# Editing a minibinder against a bacterial L-dopachrome isomerase

Target, L-dopachrome isomerase (possibly a single domain of it): MPMLNLKCTKEIPAELLPELSGLIAGGIGKPEQYVMVVAEKATIMMAGIEGDAAFAEVKSLGGLNAAVNRSISENLCELLHMKLDIPPERIYINFESLERDHWGWNGSTFS

Starting binder: SEEESLEEAKELIRKILGVDVSDLSVEEILKYIRENESELEEKAEESTELRRNYFILWVVYDELEEQNQ

Folding the sequences together gives this model.
């Protein structure tokens, strides 16, 4: 079950959220109905320089591997560059696969 | 193990759809889930328990795919 947590120096317009959600679902190859996207504006310094940048975390119960992660990195960077003019070289993305008992939902875990 | 994941997938499909898929191989189970995604999704909306089972089915799908790679 995927999650995208996005911090960005630009405001994230509401109409971009569906594109981010679809990008994550399509990249992992799973139904979109359980994808969560969190987006928030932040001040970011990278390499000692403030400026347009983004930091993303992609967390999932399965479905992440080198090929999937590379594809998501390419597509997310392209989307943020095209829509928000953020240079791809100023975007960091972390990918994390979680275990069933480390993912809580509806008062329980998926163990 | 792959055997444990396969048996879990079969049990989840039975719980969600009421269908016995005991005879299906790993490859056939993966195909079955993809081909019946709409029906599984529709059933999952009927209760929180079925929604949880459907979430776990996709986790098991990933386990089977990783083990089958």
């Amino acid at each position: 079950m995927p999650m995208l947590n996005l911090k960005c120096t630009k405001e994230i317009p509401a109409e971009l959220l569906p594109e981010l959600s679809g990008l994550i679902a399509g990249g992992i190859g799973k139904p979109e109905q359980y994808v969560m996207v969190v987006a928030e504006k932040a001040t970011i310094m990278m390499a000692g320089i403030e400026g347009d940048a983004a930091f993303a975390e992609v967390k999932s119960l399965g479905g992440l591997n080198a090929a999937v992660n590379r594809s998501i990195s390419e597509n997310l960077c392209e989307l943020l560059h095209m829509k928000l003019d953020i240079p791809p070289e100023r975007i960091y993305i972390n990918f994390e696969s979680l275990e069933r008992d480390h993912w809580g939902w509806n008062g329980s875990t998926f163990s | 193990s792959e055997e444990e994941s396969l048996e879990e997938a079969k049990e989840l499909i039975r719980k969600i759809l009421g269908v016995d898929v005991s005879d299906l191989s790993v490859e056939e189970i993966l195909k079955y889930i993809r081909e019946n995604e709409s029906e599984l999704e529709e059933k999952a909306e009927e209760s929180t328990e079925l929604r949880r089972n459907y979430f776990i089915l996709w986790v098991v799908y990933d386990e089977l795919e990783e083990q089958n790679q």

All structures and outcomes here are computed by structure prediction, not measured, and real binding may differ.

## Candidate 1: R51N and E63D

Each candidate is compared with its parent, the best design so far. In the starting binder's third helix, R51 packs on target W105 and E63 forms a salt bridge with target R100. The predicted effect of R51N and E63D on binding is neutral.

N51 and F55 gain backbone hydrogen bonds with target Y34, while the shorter D63 hardly reaches R100. Gains and losses may cancel. The parent stays.

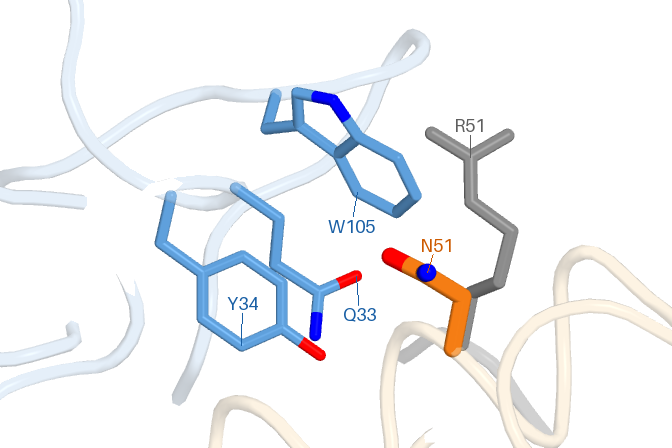
R51N beside target Q33, Y34 and W105, with the old side chain gray, the new one orange and target residues blue. These views use one predicted model apiece and draw its polar contacts as dashes; the discussion ignores those that don't recur across predictions.

## Candidate 2: E8K and R52K

Binder E8, in the first helix, pairs with target R100. Binder R52, in the third, packs on target W105 and F110 and hydrogen bonds to the backbone of T109 and S111. Predicted affinity after E8K and R52K is reduced.

No reliable pose emerges. K8 could repel R100, and lysine lacks arginine's broad array of hydrogen-bond donors, so either edit may be responsible. Both are dropped.

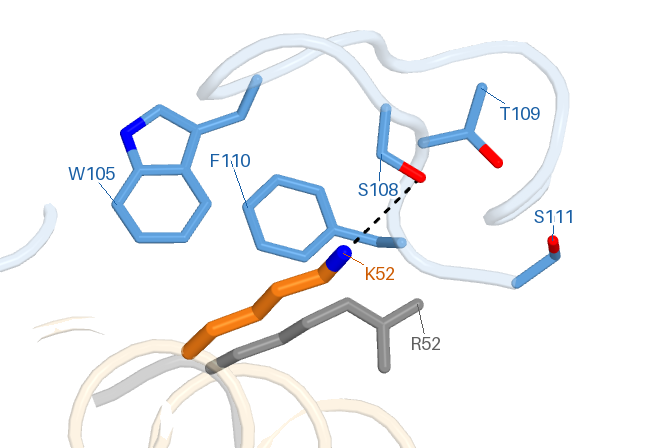
R52K with target W105, S108, T109, F110 and S111.

## Candidate 3: R34P and F55H

Binder R34, in the second helix, hydrogen bonds to the backbone of target G29. Binder F55, in the third, sits among target M1, Y34, W105 and F110. The binder with R34P and F55H is predicted to underperform the parent.

Its placement is uncertain. Proline may disrupt the helix, and polar histidine may suit the hydrophobic pocket poorly. Neither edit is kept.

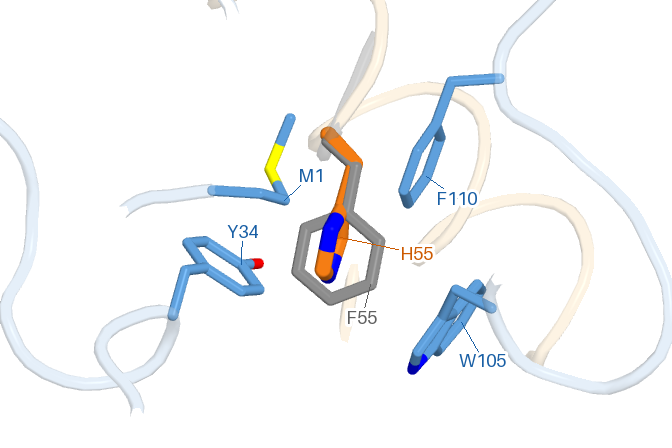
F55H with target M1, Y34, W105 and F110.

## Candidate 4: R52W and F55Y

These edits replace the binder arginine that bonds to the target's C-terminal backbone and the phenylalanine in the neighboring pocket. The variant is expected to associate less readily than the parent.

The model cannot dock it with confidence. Tryptophan probably cannot reproduce arginine's hydrogen bonds, and tyrosine's hydroxyl may crowd the pocket. The parent stays.

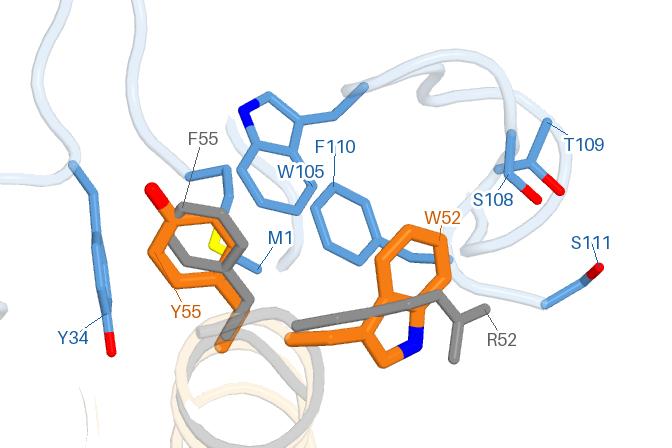
R52W and F55Y with target M1, Y34, W105 and S108 through S111.

## Candidate 5: E41G and F55M

Binder E41, in the second helix, only grazes target Q33, while F55 occupies the hydrophobic pocket. With E41G and F55M, predicted binding improves.

M55 keeps all four pocket partners. G41 makes a backbone hydrogen bond with Q33, and binder E45 now bonds to target Q33 and Y34, although T48 leaves target W105. Glycine may let the helix approach more closely, and flexible methionine may ease the fit. This candidate becomes the parent.

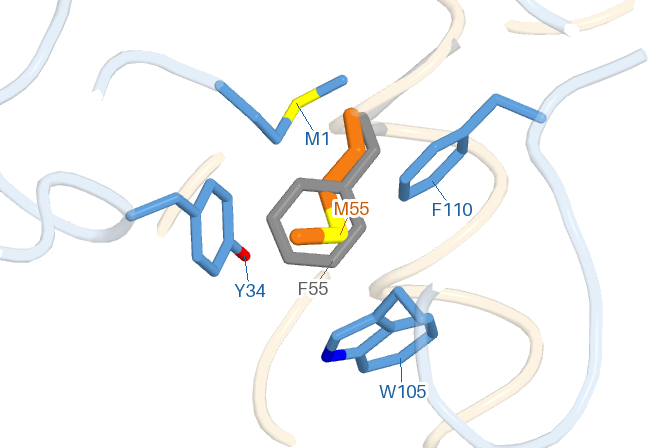
F55M with target M1, Y34, W105 and F110.

## Candidate 6: M55F and E63F

Binder M55 reverts to phenylalanine in the pocket, and E63, the partner of target R100, also becomes phenylalanine. The predicted effect on binding is a reduction.

F55 touches the same four residues, and binder D62 adds packing on target G63, but F63 finds no stable partner. The lost salt bridge could explain the result, so this does not establish methionine's advantage. Both edits are dropped.

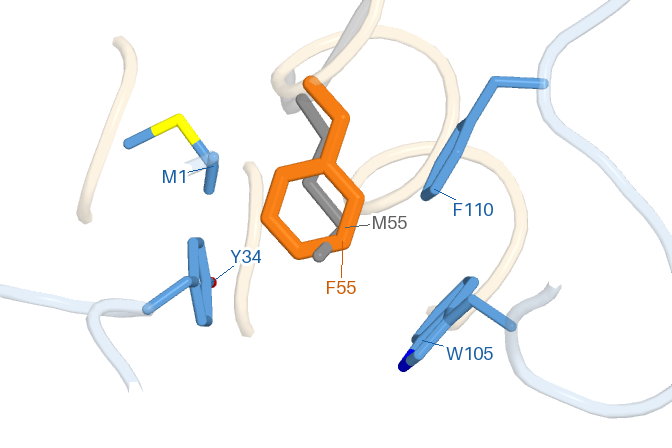
M55F with target M1, Y34, W105 and F110.

## Candidate 7: E37W and R52I

Binder E37, in the second helix, packs on target P31, and R52 holds the target's C-terminal loop. Predicted affinity after E37W and R52I is greatly reduced.

W37 still meets P31, but I52 retains only W105. Binder R34, G41 and E45 also lose hydrogen bonds to target G29, Q33 and Y34, respectively. Isoleucine's side chain cannot donate hydrogen bonds, which probably contributes. The parent stays.

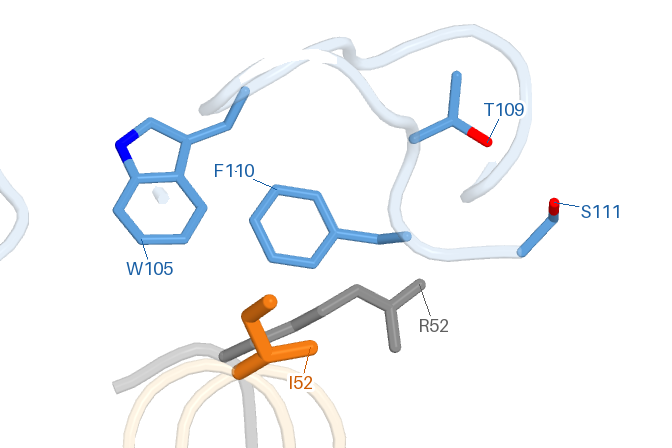
R52I with target W105, T109, F110 and S111.

## Candidate 8: Y61D and D62N

Late in the third helix, binder Y61 has no lasting target contact. Binder D62 forms a salt bridge with target K30, packs on G62 and bonds to the G63 backbone. The binder with Y61D and D62N is predicted to match the parent.

Binder D61 and E65 pair with K30, and N62 hydrogen bonds to K30 and the backbone of target L61 and G62. However, binder R34 leaves G29 and lies near the like-charged K30, while R52 loses F110. These losses may offset the new bonds, and the edits are not kept.

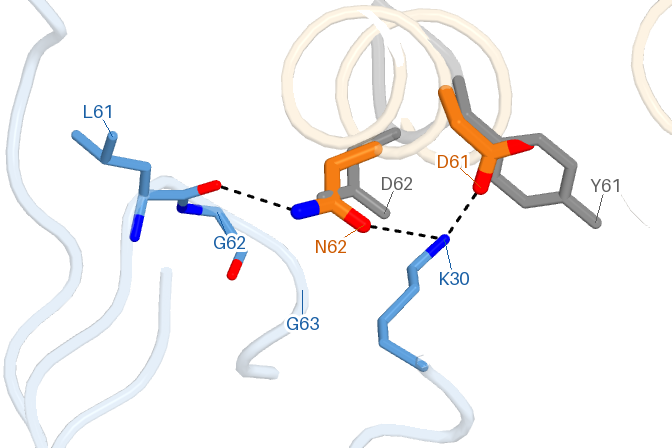
Y61D and D62N with target K30, L61, G62 and G63.

## Candidate 9: R51K and Y61W

In the parent, binder R51 packs on target Y34 and W105, while Y61 makes no persistent contact. The variant with R51K and Y61W is expected to associate more readily.

K51 only brushes those two rings, W61 has no steady partner, and binder T48 regains W105. The contacts do not clearly explain the gain. Both edits carry forward.

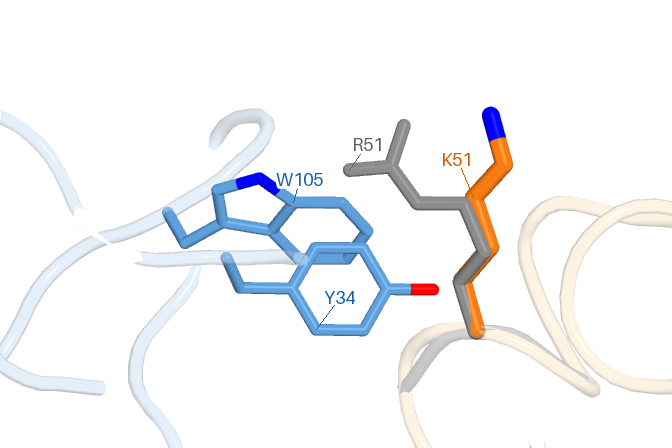
R51K with target Y34 and W105.

## Candidate 10: E37D and G41W

Binder E37 rests on target P31, and the backbone of G41 bonds to target Q33. With E37D and G41W, predicted binding worsens.

D37 keeps P31, W41 packs on Q33 and Y34, and binder D62 adds packing on target K30. Yet positions 41 and 45 both lose their hydrogen bonds to Q33, suggesting that the bulky ring obstructs a close approach. The parent stays.

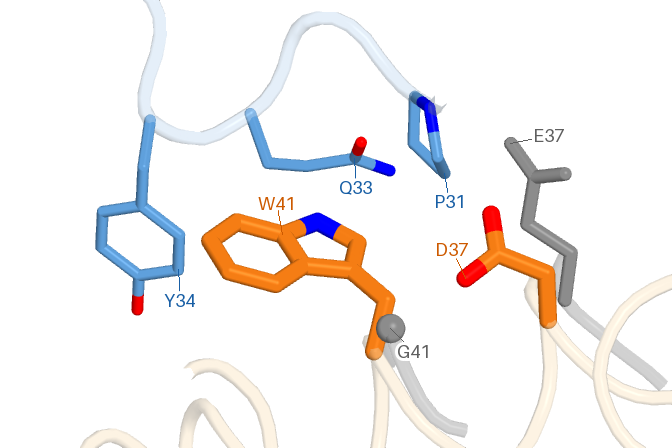
E37D and G41W with target P31, Q33 and Y34.

## Candidate 11: V59F and D62A

Binder V59, in the third helix, packs on target L61 and R100, and D62 engages target K30, G62 and G63. The predicted effect of V59F and D62A on binding is an improvement.

F59 extends the packing to G62, while A62 touches the target only lightly. Binder Y54 gains packing on target P31 and a hydrogen bond to Q33, and W61 reaches G29. Better packing may outweigh the lost salt bridges from binder D62 and E63. This candidate becomes the parent.

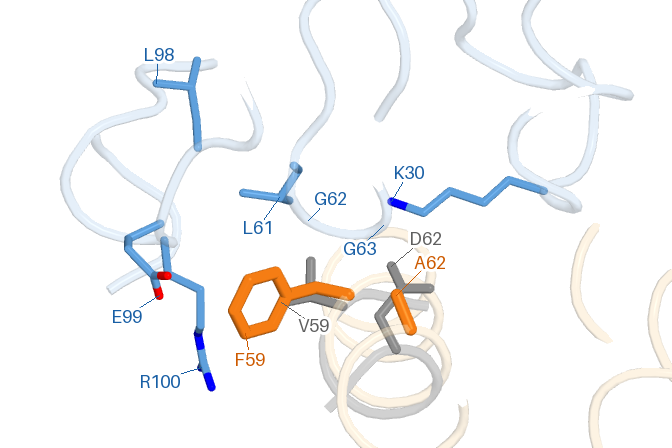
V59F and D62A with target K30, L61, G62, G63, L98, E99 and R100.

## Candidate 12: E45S and F59I

Binder E45 hydrogen bonds to target Q33 and Y34, and F59 lies against target L61, G62 and R100. Predicted affinity after E45S and F59I is sharply reduced.

S45 loses both bonds, probably because it is too short. I59 trades G62 for target M1 and F110, and binder E63 regains R100, but binder G41, T48 and K51 each lose a contact. The binder may be seated differently. Both edits are dropped.

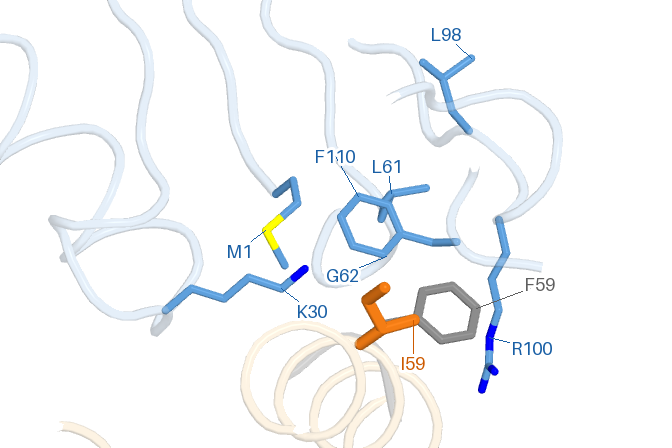
F59I with target M1, K30, L61, G62, L98, R100 and F110.

## Candidate 13: T48Y and A62T

Binder T48 packs on target W105, and A62 skims target K30, G62 and G63. The binder with T48Y and A62T is predicted to underperform the parent.

Y48 adds target N106 and T62 packs on all three neighbors, but binder W61 loses G29. The added contacts do not explain the decline, though threonine's poorer fit in helices might contribute. The parent stays.

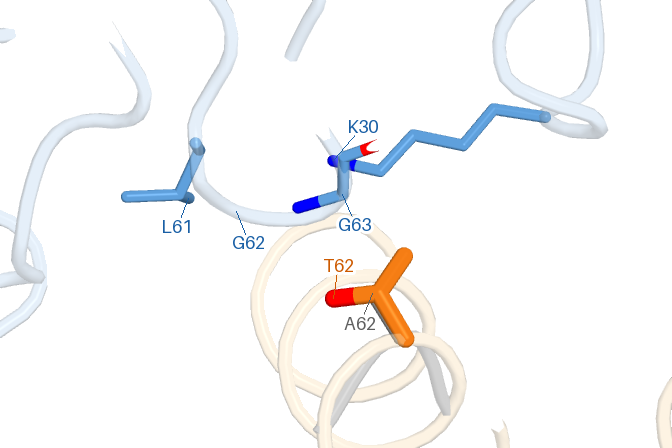
A62T with target K30, L61, G62 and G63.

## Candidate 14: E37Y and I56Y

Binder E37 packs on target P31, and I56, in the third helix, on target F110. The variant with E37Y and I56Y is expected to associate far less readily than the parent.

Y37 keeps P31, while Y56 exchanges F110 for packing and a hydrogen bond with target R100. Binder Y54 loses its P31 packing and Q33 bond. The two larger rings may unsettle the fit, and neither is kept.

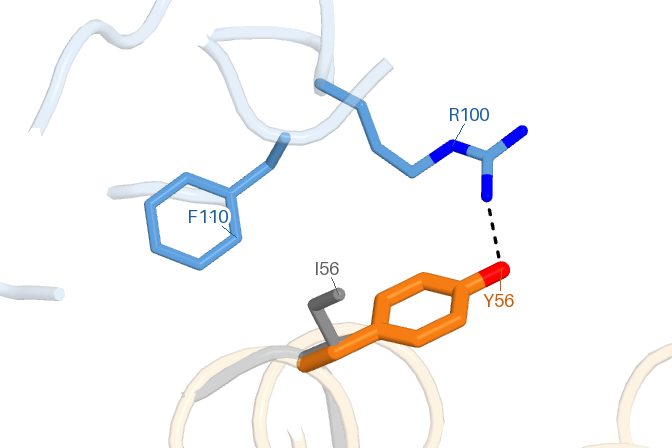
I56Y with target R100 and F110.

## Candidate 15: G41R and A44G

In the binder's second helix, G41 bonds through its backbone to target Q33, and A44 grazes target Q33 and Y34. With G41R and A44G, predicted binding worsens greatly.

R41 packs on Q33 without that bond, and G44 loses contact. Binder K51 leaves Y34 and W105, and Y54 leaves P31. Bulk at 41 again seems unwelcome, although glycine at 44 may also loosen the helix. The parent stays.

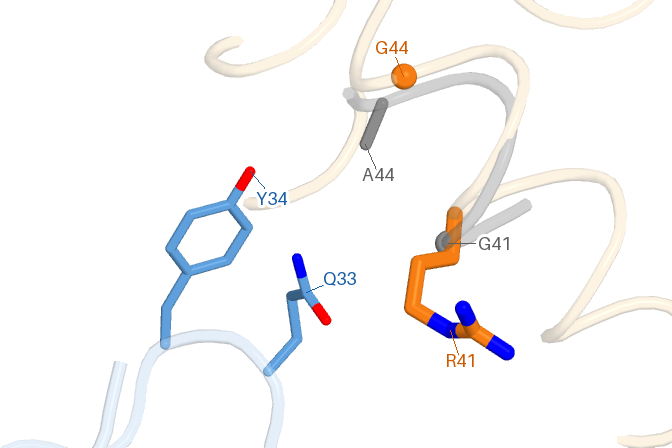
G41R and A44G with target Q33 and Y34.

## Candidate 16: E37Y and F59I

Two earlier edits are combined, replacing binder E37 against target P31 and F59 against target L61, G62 and R100. The predicted effect on binding is a reduction.

Y37 scarcely touches P31. I59 again reaches M1 and F110, and binder E63 pairs with R100. As in candidate 14, Y54 loses its P31 packing and Q33 bond, hinting that Y37 interferes with it. Both edits are dropped.

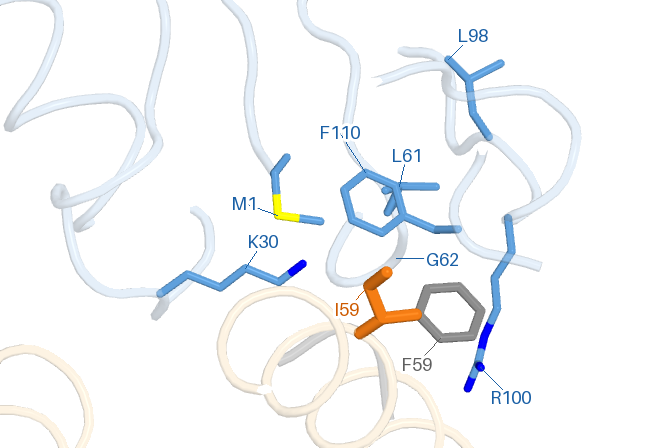
F59I with target M1, K30, L61, G62, L98, R100 and F110.

## Candidate 17: R34L and M55L

Binder R34 bonds to the backbone of target G29, and M55 fills the hydrophobic pocket. Predicted affinity after R34L and M55L is much reduced.

L34 cannot make that bond, and binder Y54 loses P31. L55 retains all four partners, so the missing bond is the more visible explanation, though branched leucine may fit less well. The parent stays.

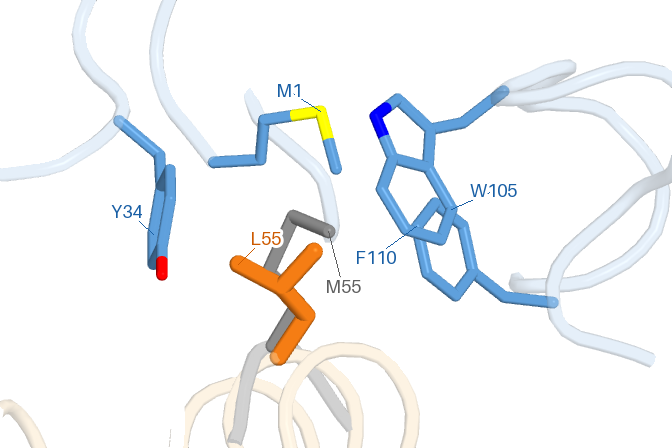
M55L with target M1, Y34, W105 and F110.

## What the predictions favor

The best design is candidate 11, carrying E41G, R51K, F55M, V59F, Y61W and D62A. It has a confidently modelled interface and is predicted to bind far better than the start.

Final binder: SEEESLEEAKELIRKILGVDVSDLSVEEILKYIRENESELGEKAEESTELKRNYMILWFVWAELEEQNQ

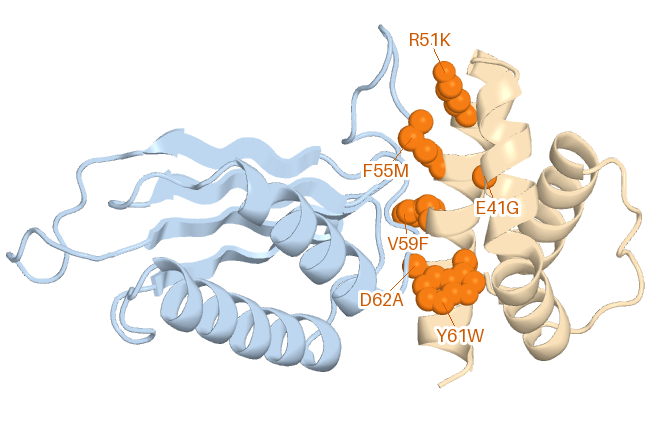
The final complex, with the target pale blue, the binder pale orange and side chains that differ from the start as orange spheres.

Because edits came in pairs, individual preferences remain inferences. The predictions favor a hydrophobic center on the binder's third helix: methionine at 55 among target M1, Y34, W105 and F110, isoleucine at 56 against F110, and phenylalanine at 59 against L61, G62 and R100. Binder Y54, W58 and W61 lay aromatic rings along the target loop from G29 to Y34, while T48 and K51 cover W105.

Around this center, the target appears to want long polar side chains: arginines at binder 34 and 52 for its backbone, and glutamates at 45 for Q33 and Y34 and at 8 for R100. Small residues are favored at 41 and 62.

The predictions discourage replacing those arginines, shortening E45, adding bulk at 41, and placing large rings at 37 or polar rings at 55. Extra contacts or salt bridges alone do not ensure better predicted binding, especially when they come at the cost of contacts around target P31, Q33 and Y34.